# Substitutions in a minibinder against Actinomyces acylphosphatase

The target was acylphosphatase from Actinomyces.

Target sequence: MPEGPGATTAQGPGQEDPTAGRAGRAPGTRSVHVLVSGTVQGVGFRYYCQEEAQRLGLAGTVRNLDDGDVEVLARGPRHRVDALIAWLHRGPRWSRVTGVRVTEVSPDAVRGTSFQVGN

Starting binder sequence: SPEERARRLKEIIDTLDTITDFSFYVADAIEDGRSPETIRRLLRELRRLFRRLRRAIRAYRAA

Co-folded model of the target and the binder:
């Protein structure tokens, strides 16, 4: 339960649900923008990321940025997005991930229904 | 023009980066013993990337 969002403070029991009604009690979705830093370009990262995200049933894109980071946009069930983020901390065999920065975004910022390499 | 040539050069570089990324994926698939059908599909995609590269080079030379 040391939750990610707003985790600098402990959460008390029963306080989690101001937002639960919005999803009709179904598990929520999560939409994220992720920047992955390290030795992460030129090592197959985009294609492994696509494979993992597709296995998880997520929508989104993965792109190499000109500054050397890998950018991931992902949308889907919270636990599946969380699983992709965990995978991003590890990366594929030839990579060395030194940073993963996750920002919540609007679902509209993540286009489409499938996961694609964006470049 | 210098602007067109620069844009075409970036297309070449981006395609080479993609080929490099994909080649690691292919090499790992071979090492992992993925099926011959999977390997053939990946090699077809690699050939498609090389065709894209050749087109980008031709466009640069024409600029």
């Amino acid at each position: 339960m040391p939750e990610g969002p707003g985790a600098t403070t402990a959460q008390g029991p029963g306080q989690e649900d101001p937002t639960a009604g919005r999803a009709g009690r179904a598990p929520g979705t999560r939409s994220v923008h992720v920047l992955v830093s390290g030795t992460v370009q030129g090592v197959g990262f985009r294609y492994y990321c696509q494979e993992e995200a597709q296995r998880l049933g997520l929508a989104g894109t993965v792109r190499n940025l000109d500054d050397g980071d890998v950018e991931v946009l992902a949308r889907g069930p919270r636990h599946r997005v969380d699983a992709l983020i965990a995978w991003l901390h590890r990366g594929p065999r030839w990579s060395r991930v030194t940073g993963v920065r996750v920002t919540e975004v609007s679902p509209d910022a993540v286009r489409g229904t499938s996961f694609q390499v964006g470049n | 023009s210098p602007e067109e040539r620069a844009r075409r050069l970036k297309e070449i570089i981006d395609t080479l980066d993609t080929i490099t990324d994909f080649s690691f994926y292919v090499a790992d698939a071979i090492e992992d013993g993925r099926s011959p059908e999977t390997i053939r599909r990946l090699l077809r995609e690699l050939r498609r990337l090389f065709r894209r590269l050749r087109r980008a080079i031709r466009a640069y030379r024409a600029a």

No experiments stand behind the structures or binding outcomes below; all are computed predictions.

## Round 1: D28E

Asp28, in the binder's first helix, had no assignable contacts because the starting design could not be placed reliably on the target. The binder was changed by D28E, with no net effect on predicted binding. Lengthening the acidic side chain left the placement uncertain, and the starting design remained the baseline.

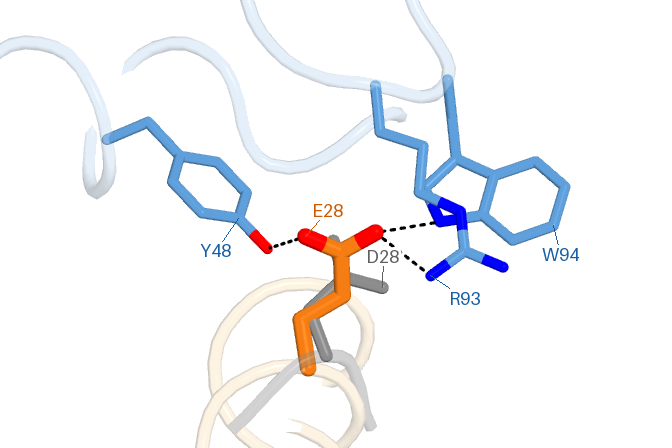
D28E with target Tyr48, Arg93 and Trp94, showing the old side chain in gray, the new one in orange and target residues in blue. Only one of the repeated predictions is pictured each time, with dashes for its possible hydrogen bonds; a bond that most other predictions lack is treated as absent in the text.

## Round 2: F22L

Phe22, in the same binder helix, likewise had no defined partners. With F22L, the binder was predicted to bind the target far more readily. A well-defined complex emerged, with Leu22 resting against target Tyr47. The smaller, still hydrophobic leucine probably fitted beside that ring where phenylalanine could not. F22L was carried forward.

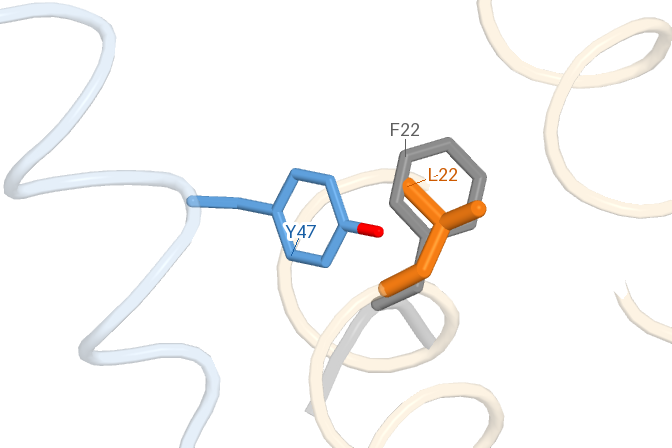
F22L with target Tyr47.

## Round 3: T18D and D28I

Binder Thr18 lay against target Arg46, Tyr47 and Asn119, hydrogen bonding to Arg46 and the Asn119 backbone. Binder Asp28 touched target Tyr48 and hydrogen bonded to both Tyr48 and Trp94. Predicted binding by the T18D/D28I variant trailed far behind that of the baseline, and the pair was dropped.

Asp18 formed a salt bridge with Arg46 and a hydrogen bond with Asn119 but lacked threonine's packing. Ile28 touched Tyr48 and Trp94 without hydrogen bonding, and binder Tyr25 lost its packing against target Glu51. Either substitution could have been responsible.

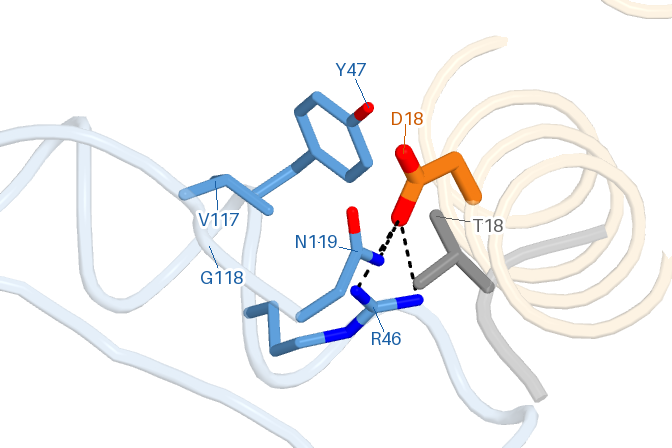
T18D with target Arg46, Tyr47, Val117, Gly118 and Asn119.

## Round 4: Y25W

Binder Tyr25, in the first helix, sat against target Tyr47, Tyr48 and Glu51 and hydrogen bonded to Glu51. The prediction classed Y25W as strongly affinity-reducing, and it was not kept. The variant had no dependable binding geometry, which suggested that tryptophan's fused rings were a poor fit beside the two target tyrosines.

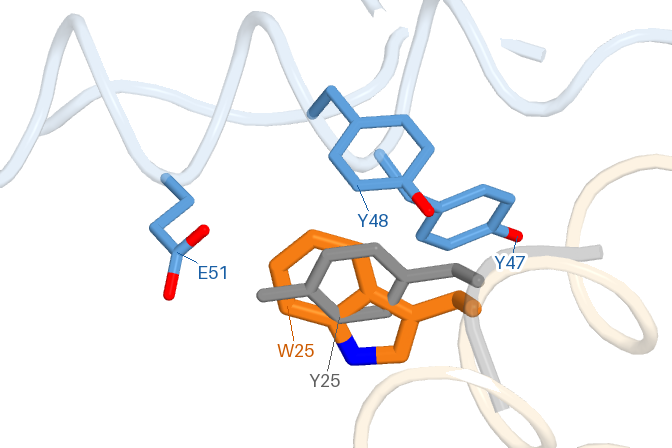
Y25W with target Tyr47, Tyr48 and Glu51.

## Round 5: Y25F and Y60L

Y25F removed the hydroxyl through which binder Tyr25 bonded to target Glu51. Y60L replaced a residue in the binder's second helix that had no consistent target contact. The Y25F/Y60L variant was predicted to be a much stronger binder than the baseline, and both substitutions were carried forward.

Phe25 kept the packing against target Tyr47, Tyr48 and Glu51, while Leu60 found no regular partner. The salt bridge to target Arg93 moved from binder Glu31 to Asp32. The hydroxyl appeared dispensable, perhaps because its hydrogen bond barely repaid the cost of shedding water, but neither substitution was tested alone to assign the gain.

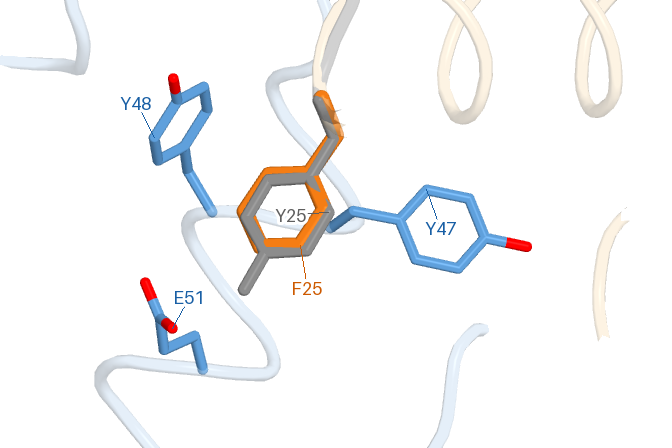
Y25F with target Tyr47, Tyr48 and Glu51.

## Round 6: D14T and F25D

In the binder's first helix, Asp14 lay near the like-charged target Asp66, and Phe25 rested on target Tyr47, Tyr48 and Glu51. The substitution set D14T/F25D greatly underperformed the baseline in predicted binding and was discarded.

No reliable complex was obtained. Replacing a ring with a carboxylate near Glu51 plausibly traded packing for repulsion, which may have masked any benefit from neutralizing position 14.

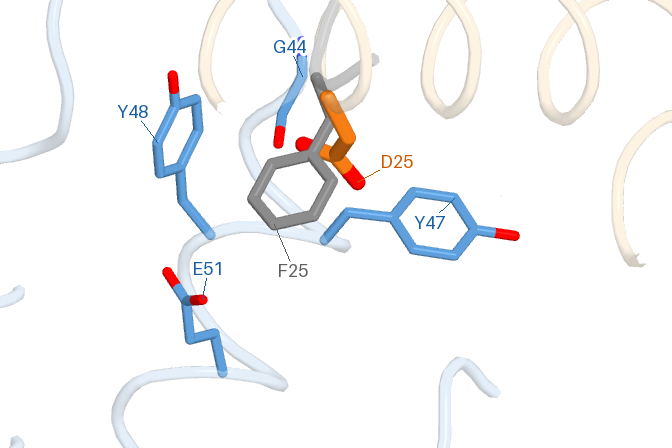
F25D, with the variant overlaid on the earlier design's pose, beside target Gly44, Tyr47, Tyr48 and Glu51.

## Round 7: R34N

Arg34, in the loop between the binder's helices, formed a salt bridge with target Glu51. The binder was changed by R34N, and a large impairment in predicted binding followed, so arginine stayed.

The shorter, neutral Asn34 made no lasting contact with the target. Binder Asp28 also lost its hydrogen bond to target Trp94, and binder Asp32 its salt bridge to target Arg93. The arginine may therefore have steadied this whole end of the interface.

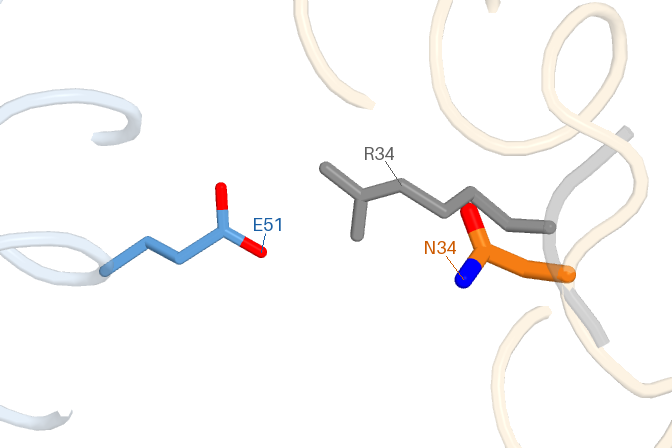
R34N with target Glu51.

## Round 8: F25A and D28T

Binder Phe25 contacted target Tyr47, Tyr48 and Glu51, while binder Asp28 hydrogen bonded to target Tyr48 and Trp94 and paired with Arg93. Carrying F25A and D28T, the binder was expected to bind far less readily, and the baseline stood.

The variant could not be positioned with confidence. Alanine removed the ring and threonine removed the negative charge, so lost packing, lost charge pairing or both could have been the cause.

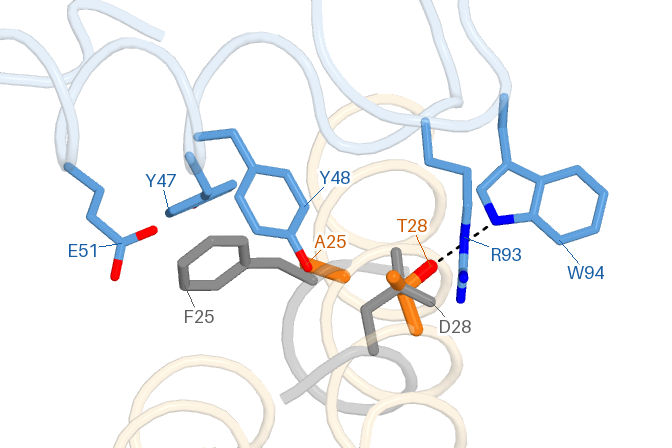
D28T and F25A with target Tyr47, Tyr48, Glu51, Arg93 and Trp94.

## Round 9: D21L and D28L

Asp21, in the binder's first helix, hydrogen bonded to the backbone of the target loop formed by Gly42, Val43 and Gly44. It also touched target Gly44 and Tyr47 and formed a salt bridge with Arg46. Binder Asp28 engaged target Tyr48, Arg93 and Trp94. Modelled binding by the D21L/D28L variant fell far short of the baseline's, and neither substitution was kept.

No clear binding mode remained. Leucine's side chain can neither accept hydrogen bonds nor pair with arginine, so both sites probably suffered, though their shares could not be separated.

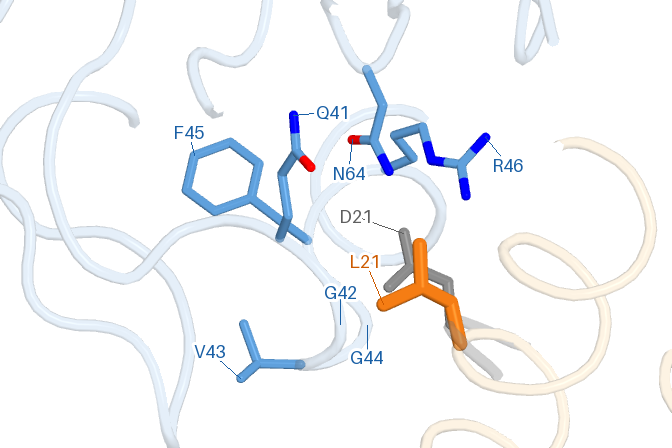
D21L, with the variant overlaid on the earlier design's pose, beside target Gln41, Gly42, Val43, Gly44, Phe45, Arg46 and Asn64.

## Round 10: L22H

Binder Leu22 leaned on target Tyr47. L22H was classed as sharply reducing predicted affinity and was set aside. The binder's placement became uncertain, as it had been with phenylalanine here. Both results suggested that this spot suited an aliphatic side chain better than a flat ring, and histidine's polarity may have added a penalty.

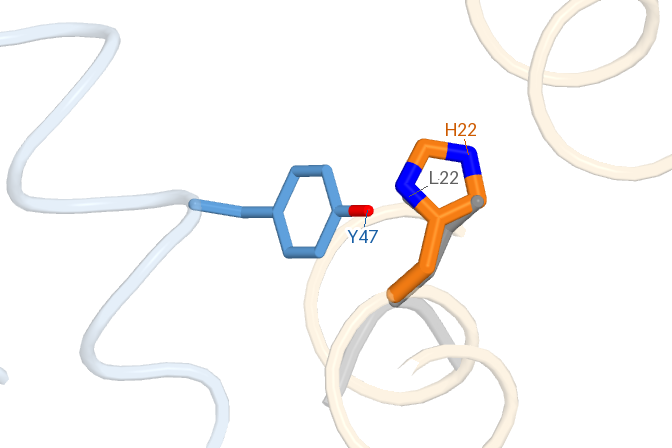
L22H with target Tyr47.

## Round 11: F25I and E31Q

Binder Phe25 lay against target Tyr47, Tyr48 and Glu51, whereas binder Glu31, late in the first helix, only grazed target Arg93. The F25I/E31Q variant was computed to be a much weaker binder than the baseline and was dropped.

Its contacts could not be established. Isoleucine is hydrophobic but branches near the backbone and lacks a flat face, making F25I the likelier cause, although an effect of E31Q was not excluded.

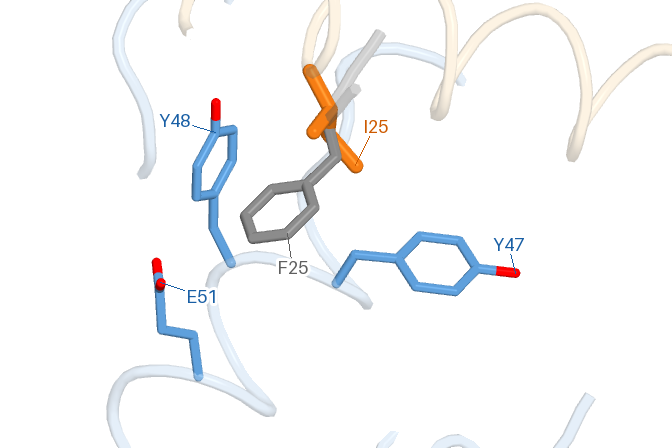
F25I with target Tyr47, Tyr48 and Glu51.

## Round 12: D21Y

Binder Asp21 held the target backbone from Gly42 to Gly44 and paired with target Arg46. The D21Y substitution underperformed the baseline by a wide margin in predicted binding and was not adopted. No trustworthy arrangement of the two chains emerged. A bulky, neutral ring presumably could not replace a compact carboxylate against that loop.

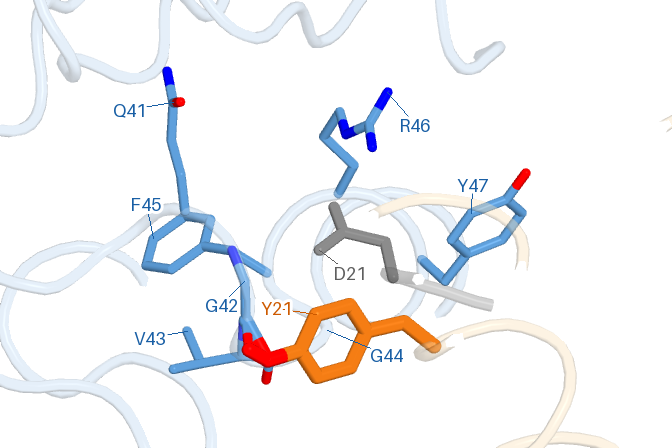
D21Y with target Gln41, Gly42, Val43, Gly44, Phe45, Arg46 and Tyr47.

## Round 13: D21E

D21E added a methylene group to the binder side chain that bonded to target Gly42, Val43, Gly44 and Arg46. What followed from this change was a large impairment in predicted binding, and Asp21 was retained.

Glu21 kept the Arg46 salt bridge and the hydrogen bond to Gly42, but not those to Val43 and Gly44. Elsewhere, binder Asp17 lost a backbone hydrogen bond to target Arg46, and binder Thr18 and Phe24 lost their packing against target Asn119 and Trp94, respectively. Charge alone seemed insufficient: aspartate's shorter reach probably seated the carboxylate where the loop's backbone amides could converge on it.

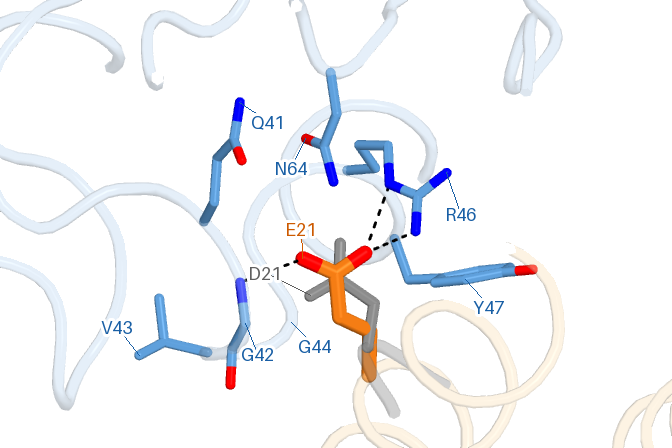
D21E with target Gln41, Gly42, Val43, Gly44, Arg46, Tyr47 and Asn64.

## Round 14: D21G

D21G removed the binder side chain that linked the target's Gly42 to Gly44 loop with Arg46. With this substitution, the binder was predicted to engage the target much less readily, and the baseline was unchanged.

Gly21 made only a backbone-to-backbone hydrogen bond with target Gly44. Binder Thr18 lost its contacts with target Asn119, and binder Asp17 exchanged its backbone hydrogen bond to target Arg46 for a hydrogen bond to Asn64. Binder Glu31 gained a salt bridge with target Arg93, but the new contacts apparently could not make up for the missing carboxylate.

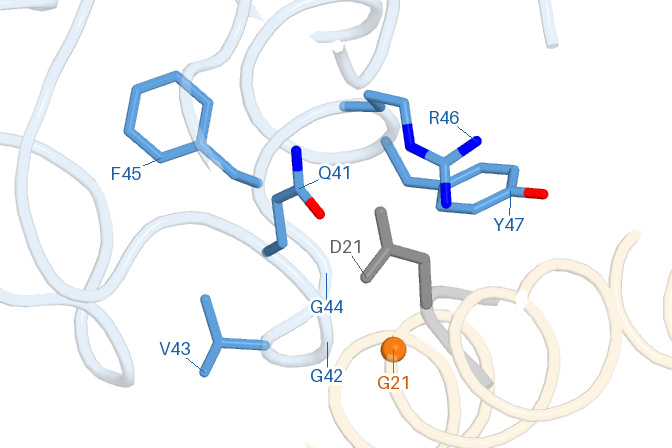
D21G with target Gln41, Gly42, Val43, Gly44, Phe45, Arg46 and Tyr47.

## Round 15: F25M

The ring of binder Phe25 met target Tyr47, Tyr48 and Glu51. The computation classed the F25M mutant as strongly affinity-reducing, and it was discarded. The complex was no longer well defined. Methionine is also large and nonpolar, so its flexible chain was probably a poor stand-in for a rigid aromatic face.

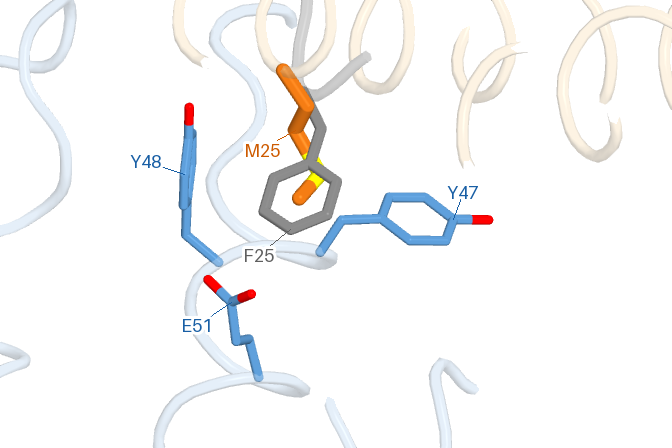
F25M with target Tyr47, Tyr48 and Glu51.

## Round 16: F25A

F25A, now on its own, trimmed the binder side chain touching target Tyr47, Tyr48 and Glu51 to a methyl group. This variant was predicted to be a far weaker binder than the baseline, so Phe25 stayed. It found no convincing position on the target, probably for lack of packing against the tyrosines. Losing the ring was thus enough to account for round 8, leaving the effect of D28T unknown.

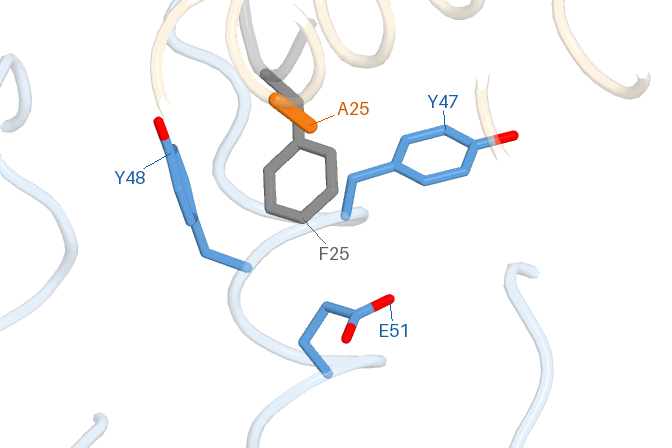
F25A with target Tyr47, Tyr48 and Glu51.

## Round 17: F24V

Phe24, in the binder's first helix, touched target Gly42, Val43 and Trp94. Predicted binding by the F24V variant far surpassed that of the baseline, and the substitution was kept.

Val24 nestled against target Val43 and Gly44, and binder Asp28 gained packing against target Trp94. The smaller side chain may have let the helix settle more snugly on the target loop while leaving Trp94 room to meet Asp28.

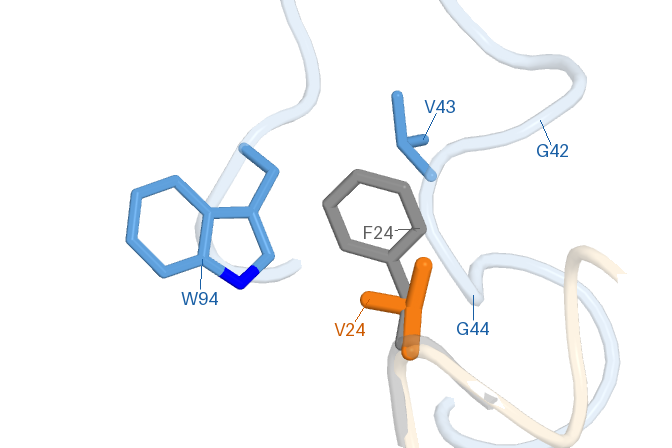
F24V with target Gly42, Val43, Gly44 and Trp94.

## The best design and what the predictions favored

The best design combined F22L, F24V, Y25F and Y60L. It had a confidently modelled interface and was predicted to bind far better than the starting design.

Final binder sequence: SPEERARRLKEIIDTLDTITDLSVFVADAIEDGRSPETIRRLLRELRRLFRRLRRAIRALRAA

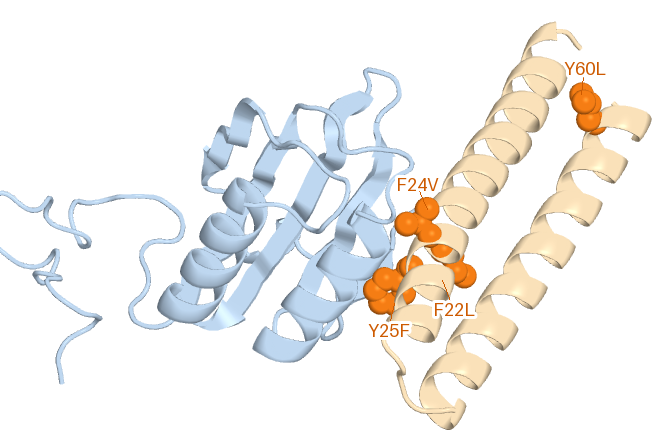
The whole final complex, with the target in pale blue, the binder in pale orange and the side chains that differ from the start as orange spheres.

The predictions favored a binder helix with aspartate at position 21, where it reached both the target's Gly42 to Gly44 backbone and Arg46. Glutamate, glycine and tyrosine each fared much worse there. Nearby, they favored closely fitted nonpolar side chains on the binder: leucine rather than a ring at 22 against target Tyr47, and valine rather than phenylalanine at 24 against the target loop. Position 25 called for a single aromatic ring against target Tyr47, Tyr48 and Glu51, with phenylalanine in the best design; tryptophan, methionine and alanine were each disfavored.

Polar contacts flanked this center. Binder Thr18 met target Arg46 and Asn119, and binder Asp28 met target Tyr48, Arg93 and Trp94, although the case for keeping either rested on paired substitutions. Binder Lys10, Asp32 and Arg34 formed salt bridges with target Asp66, Arg93 and Glu51, respectively; of these, only Arg34 was tested. Overall, the predictions favored keeping this polar network and avoiding a change of length or charge at 21, rings at 22 and 24, loss or enlargement of the ring at 25, and removal of the arginine at 34.